The target is LSM complex subunit Lsm2 from Schizosaccharomyces pombe.

Target sequence: MLFYSFFKTLIDTEVTVELKNDMSIRGILKSVDQFLNVKLENISVVDASKYPHMAAVKDLFIRGSVVRYVHMSSAYVDTILLADACRRDLANNKRQ

Starting minibinder: MSEWSIEKEYVPGPGGRKAILRLRYLLRNGSPIRIEVEADEKDADKIAAAFVEFFKAALEEDQ

Structure prediction before any mutation:
Amino acid sequence: MLFYSFFKTLIDTEVTVELKNDMSIRGILKSVDQFLNVKLENISVVDASKYPHMAAVKDLFIRGSVVRYVHMSSAYVDTILLADACRRDLANNKRQ
Amino acid sequence: MSEWSIEKEYVPGPGGRKAILRLRYLLRNGSPIRIEVEADEKDADKIAAAFVEFFKAALEEDQ
Repeated sequence: MLFYSFFKTLIDTEVTVELKNDMSIRGILKSVDQFLNVKLENISVVDASKYPHMAAVKDLFIRGSVVRYVHMSSAYVDTILLADACRRDLANNKRQ
Repeated sequence: MSEWSIEKEYVPGPGGRKAILRLRYLLRNGSPIRIEVEADEKDADKIAAAFVEFFKAALEEDQ
């Protein structure tokens, strides 16, 4: 799936994930799976005083089904990959 | 129901206008993927065009 491949390019970059319950979590994307479940590390919760039970949490697994949106800076968007989706096969580097 | 959409909103920023690209793509199972990209105004059209090509490729793969 092209979206799984796209999100893998964001591994080790900072993203902010807004959940359907309105909580926003900023952290470093460390893993994504084929269902777009994600793991964030070094997290900080936006408006952290509203969520005191999150104060000690540093790493978080988030199911894709609870994500409202993923926010990112354009600095981490690979426009070459996006514009030429046929080049996703070249990411393996095995045929060149 | 549209397969995908890209909306662009300009907002004020410290160095001039920023663009917020709001991207939506409907997966085959009916679930939407929603992405927001914050970009400088000058970069927004290039990034949006790249996402258009990406969504077209994703639709071809789904068919």

All structures here are modelled, and every effect on binding is predicted from them rather than measured.

## Mutant 1: I33Y+F51R

In the starting design, the first incumbent, Ile33 rests on the target's Phe3 and Leu36, and Phe51 on its Phe6, Val77 and Leu82. Replacing both is predicted to be severely damaging. No reliable pose emerges; burying arginine among hydrophobic groups is a likely cause, though the larger tyrosine may contribute.

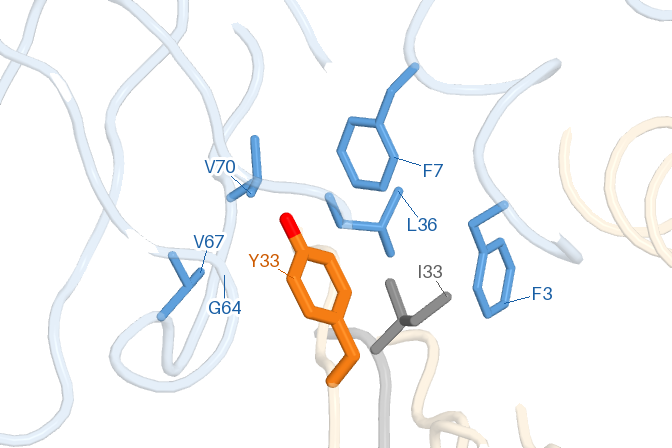
I33Y near target Phe3, Phe7 and Leu36, with the old side chain gray, the new one orange and target residues blue. Here and below, any dashes link polar atoms that lie close in one sampled model; only those that persist from model to model count as bonds in the text.

## Mutant 2: E53V+F54V

Binder Glu53 has no lasting partner, whereas Phe54 touches target Leu2, Phe3, Phe6 and Leu82. The mutant scores far below the incumbent and cannot be placed with confidence. Valine is probably too short to span the patch the ring covers.

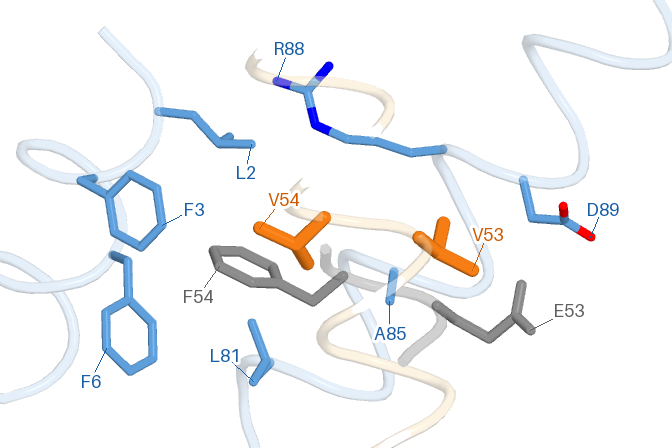
F54V and E53V, with target Leu2, Phe3, Phe6 and Ala85.

## Mutant 3: E36Y+A50V

Binder Glu36 lies against target Tyr69 and His71, its backbone pairing with Val70 and Met72; Ala50, on the binder's helix, meets target Thr79 and Leu82. The result is slightly inferior by the score. Tyr36 keeps the strand contacts, but Val50 moves to target Leu81, and binder Phe51 and Phe54 lose target Leu82. The added bulk may shift how the helices meet.

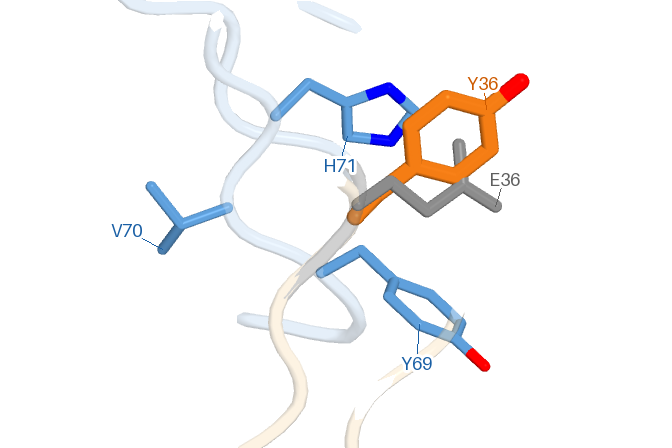
E36Y beside target Tyr69, Val70 and His71.

## Mutant 4: Y25I+E38Y+E53L+E61V

Binder Tyr25 touches target Phe3, and Glu38 hydrogen-bonds to target His71, Met72 and Ser74. The binder's Glu53 is free, and its Glu61 only grazes the target. Together the substitutions are computed to be very unfavorable. With no dependable pose, losing the ring at position 25 is just one possible cause.

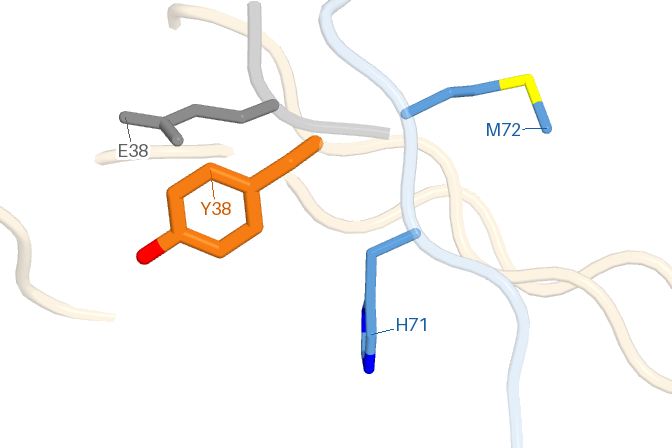
E38Y with target His71 and Met72.

## Mutant 5: Y25L+R34E+V37Y+E53S

Besides binder Tyr25 and Glu53, this set replaces Arg34, which lies on target Tyr69, and Val37, which fits against target Met72, Ser74 and Val77. It is predicted to be very harmful. The binding geometry is uncertain, but tyrosine could be too large for the valine's space.

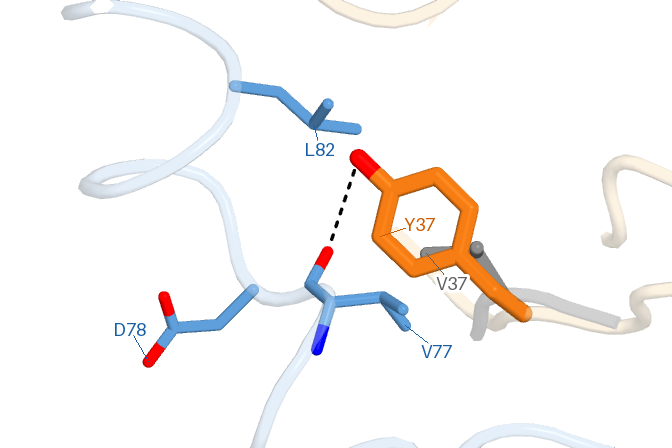
V37Y near target Val77, Asp78 and Leu82, with the old binder laid onto the new pose.

## Mutant 6: G15K+I47L

Gly15 sits in a binder loop without steady target contact, while Ile47 touches target Ser74. The pair is predicted to be tolerated, scoring about level with the incumbent, and is not kept. Lys15 finds no partner and Leu47 takes up target Val77; gains and losses elsewhere appear to cancel.

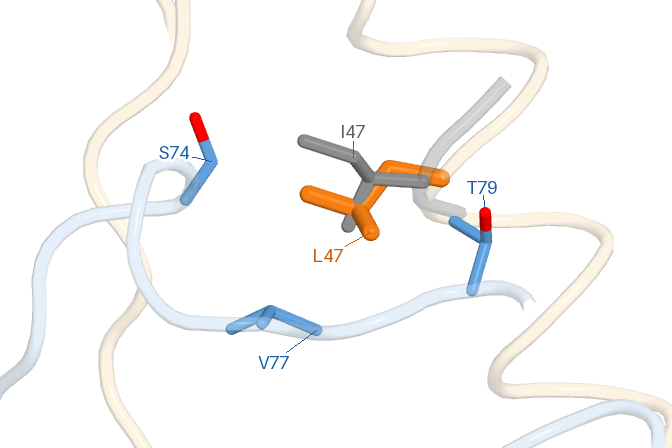
I47L among target Ser74, Val77 and Thr79.

## Mutant 7: Y25S+R34V+V37N

Binder Tyr25, Arg34 and Val37, whose partners include target Phe3, Tyr69 and Met72 respectively, change again. This mutant is far inferior by the score and yields no trustworthy complex. Serine and asparagine plausibly put polar groups where hydrophobic cover is needed.

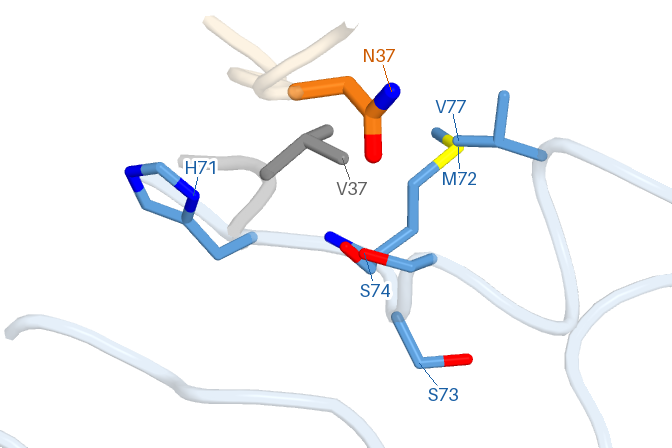
V37N with target Met72, Ser74 and Val77.

## Mutant 8: E38V+F55W

Binder Glu38 pairs with the target backbone at Met72 and Ser74, and binder Phe55 leans on target Phe3. Their replacement is computed to be strongly unfavorable, leaving the pose unresolved. Tryptophan might crowd Phe3, but its effect cannot be separated from the valine's.

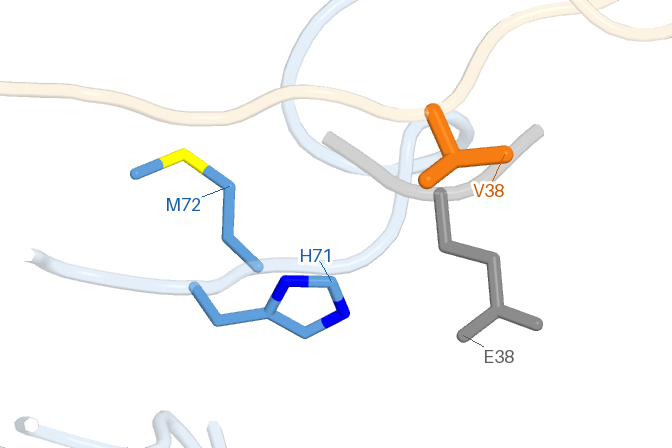
E38V next to target His71 and Met72.

## Mutant 9: Y25I+E36H+E38Q+E53Y

Both binder glutamates beside target His71 change, along with the free Glu53 and with Tyr25, a neighbor of target Phe3. The combination scores far below the incumbent. No credible pose is available to explain this, although every mutant so far without an aromatic residue 25 fares similarly.

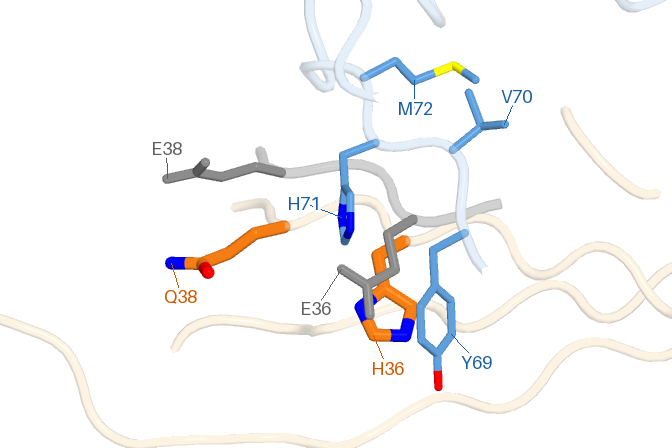
E36H and E38Q along target Tyr69 to Met72.

## Mutant 10: A50V+F54L

Binder Ala50 and Phe54 share target Leu82, and the ring also covers target Leu2, Phe3 and Phe6. The substitutions are predicted to be harmful. Leu54 retains only Leu2 and Phe6, while Val50 shifts to target Ile80 and Leu81. The pair seems to weaken the bridge between the target's two helical regions.

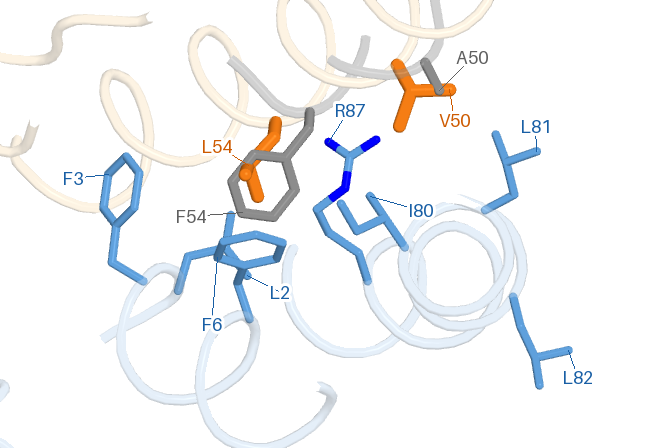
F54L and A50V, with target Leu2, Phe6, Ile80 and Leu81.

## Mutant 11: E38L+A50Q

Binder Glu38 hydrogen-bonds to target His71, and Ala50 sits against target Thr79 and Leu82. The mutant scores below the incumbent. Leu38 preserves the backbone pairing but loses the His71 bond, Gln50 moves to target Leu81, and binder Phe51 and Phe54 lose target Leu82 and Phe3 respectively. Again, a larger residue 50 may disturb the packing.

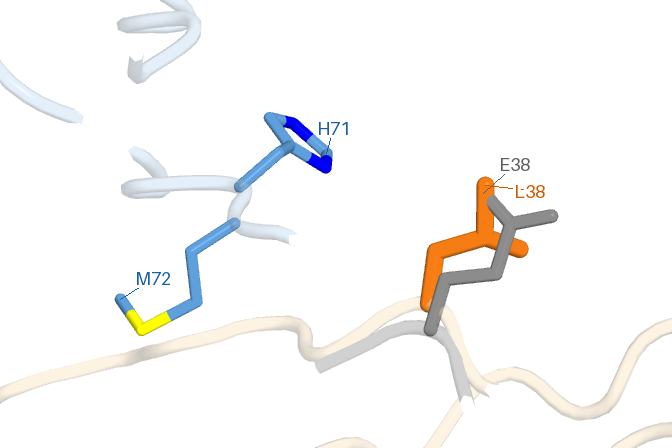
E38L beside target His71 and Met72.

## Mutant 12: I33V+A50V+E53L+E61I

Binder Ile33 contacts target Phe3 and Leu36, Ala50 contacts target Thr79 and Leu82, and the two glutamates touch little or nothing. The set is computed to be slightly unfavorable, so the starting design stays. Val33 trades Leu36 for target Phe7, Val50 keeps its partners, Leu53 finds none, and Ile61 reaches target Asp89 and Asn93. These mixed changes offer no clear explanation.

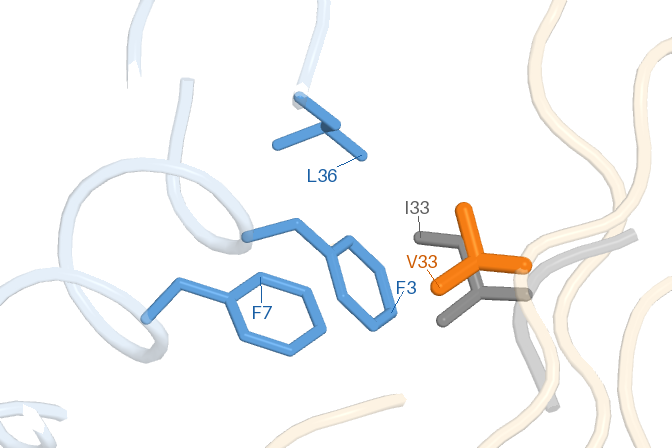
I33V among target Phe3, Phe7 and Leu36.

## Mutant 13: Y25F+E53L

Binder Tyr25 lies on target Phe3, while Glu53 has no regular contact. This pair is predicted to be helpful and becomes the incumbent. Phe25 keeps the aromatic contact, and Leu53 reaches target Ala83, plausibly extending the hydrophobic seam, though neither substitution is tested alone. Binder Glu38 loses its bond to target His71, suggesting that bond is dispensable.

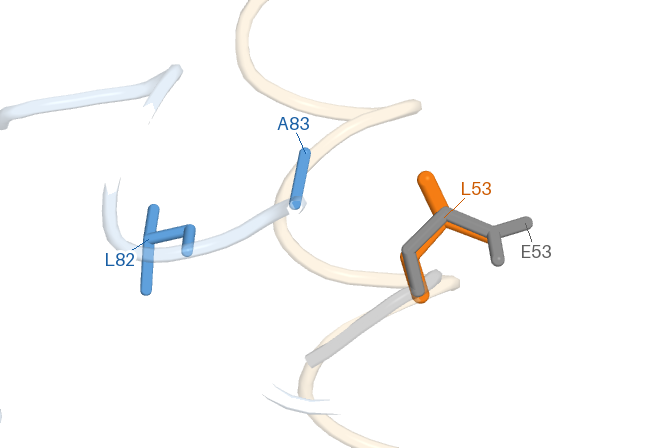
E53L with target Leu82 and Ala83.

## Mutant 14: E36A+E38L

The incumbent's Glu36 and Glu38 pair with the target backbone at Val70, Met72 and Ser74, and Glu36 also hydrogen-bonds to target His71. The mutant is superior by the score, and both substitutions carry forward. The pairing survives, Ala36 and binder Arg22 touch target Tyr69, and binder Arg34 gains target Arg68. This strand apparently depends on its backbone, and removing the charges may lower the cost of shedding water.

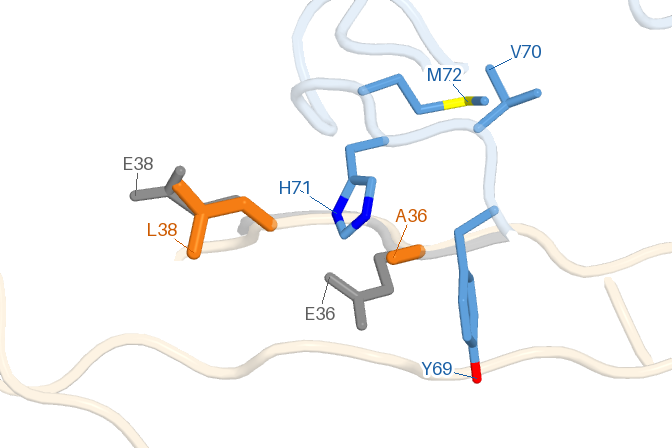
E36A and E38L across from target Tyr69 to Met72.

## Mutant 15: K8R+R24Q+S31R+F55L

Of these binder residues, only Phe55 steadily touches the target, at Phe3. The mutant scores above the incumbent and replaces it. Arg31 hydrogen-bonds to the backbone of target Phe35, Leu55 merely brushes Phe3, and Arg8 and Gln24 remain unengaged. The long reach of Arg31 is the likeliest benefit, but its contribution is not isolated.

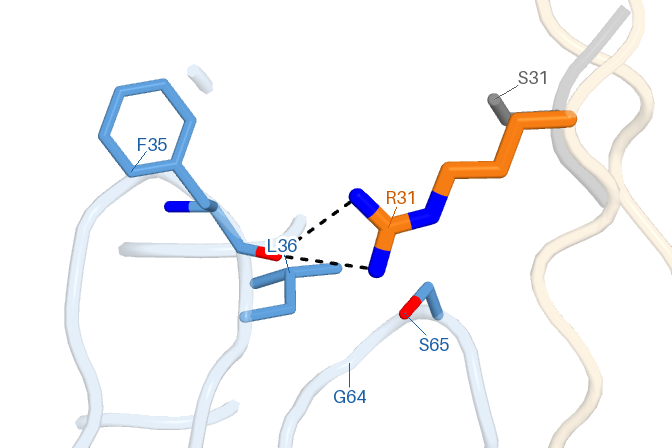
S31R near target Phe35, Leu36 and Gly64.

## Mutant 16: L27F+K56R+L59A

None of binder Leu27, Lys56 and Leu59 holds a target contact. Changing them is predicted to be advantageous, and all three substitutions are kept. Only Phe27 gains partners, target Met1 and Phe3, so the improvement may come from enclosing Phe3 with another ring.

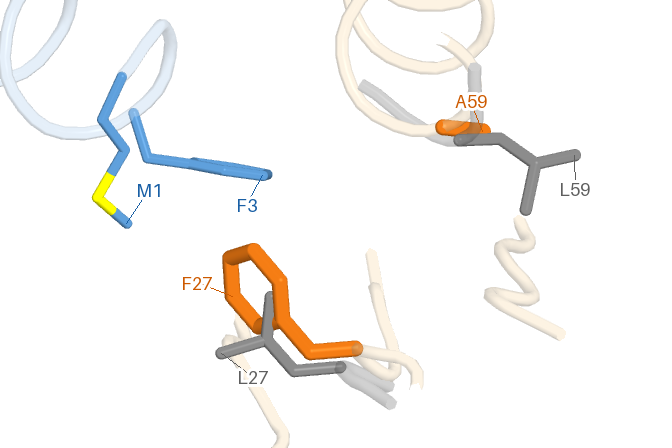
L27F and L59A, with target Met1 and Phe3.

## Mutant 17: F27I+A58M

Binder Phe27 covers target Met1 and Phe3, and binder Ala58 also abuts Phe3. The pair is computed to be highly unfavorable and is dropped. Both new residues touch Phe3, and Met58 adds target Leu2, but Ile27 misses Met1, and binder Ile33, Ile35 and Phe54 all lose Phe3. The longer methionine, the missing ring or both probably displace Phe3 from its pocket.

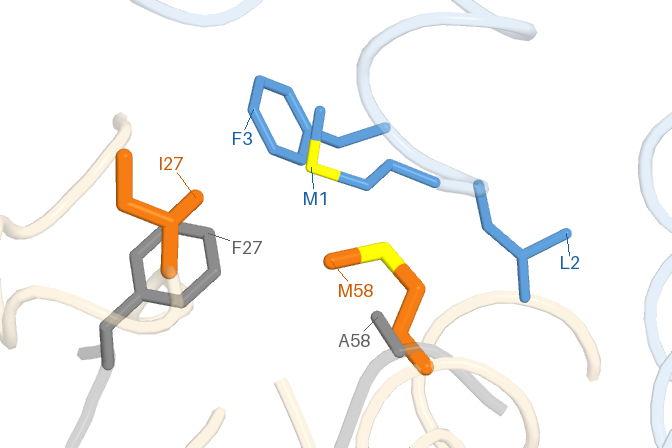
A58M and F27I around target Met1, Leu2 and Phe3.

## Mutant 18: A36S+E60A

Binder Ala36 rests against target Tyr69 and His71; Glu60 has no stable partner. The substitutions are predicted to be harmless, with essentially no gain, and are not adopted. Ser36 adds a hydrogen bond to His71, perhaps offset as binder Ala50 and Leu53 lose target Leu82 and Ala83.

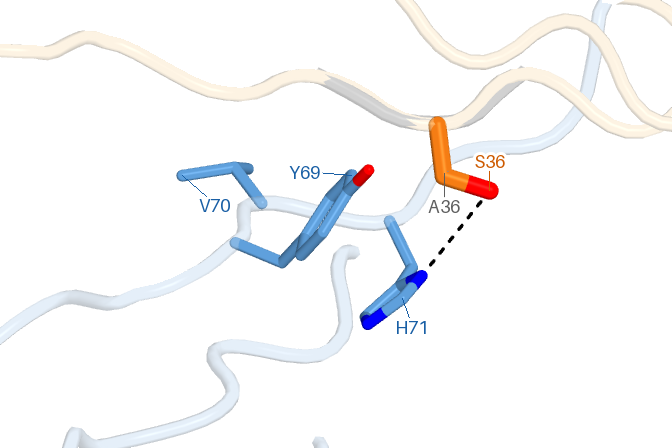
A36S against target Tyr69, Val70 and His71.

## What the predictions favor

The best design is mutant 16, carrying K8R+R24Q+Y25F+L27F+S31R+E36A+E38L+E53L+F55L+K56R+L59A. It scores far above the start, with a confidently modelled interface.

Final sequence: MSEWSIEREYVPGPGGRKAILRLQFLFRNGRPIRIAVLADEKDADKIAAAFVLFLRAAAEEDQ

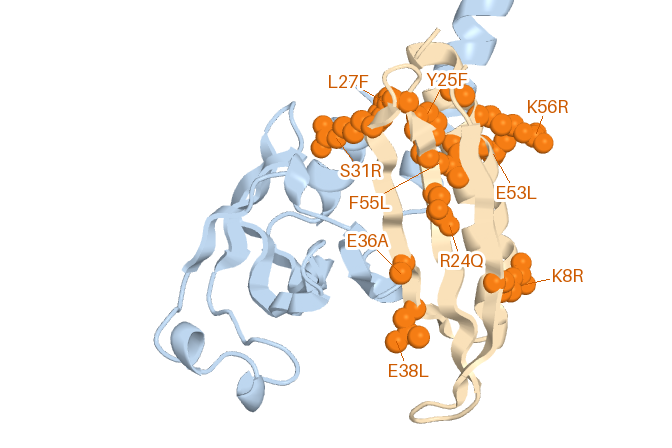
The final complex, with the target pale blue, the binder pale orange and side chains that differ from the start as orange spheres.

The predictions favor a binder strand whose residues 34, 36 and 38 pair with the backbone of target Val70, Met72 and Ser74. Ala36 with Leu38 suits it better than two glutamates, while binder Ile33, Ile35 and Val37 supply hydrophobic packing.

They also favor surrounding target Phe3 with aromatic rings at binder positions 25, 27 and 54, beside a small Ala58. Binder Phe51 and Phe54 bridge target Phe6 and Leu82, with a small Ala50 and a hydrophobic Leu53 against the helix bearing Leu82. At the rim, binder Arg31 offers a long hydrogen-bond donor to target Phe35.

The changes to avoid are loss of those rings, charge at binder position 51, bulky or polar residues at 37, and larger side chains at 50 or 58. Each preference is inferred from substitutions made in combination.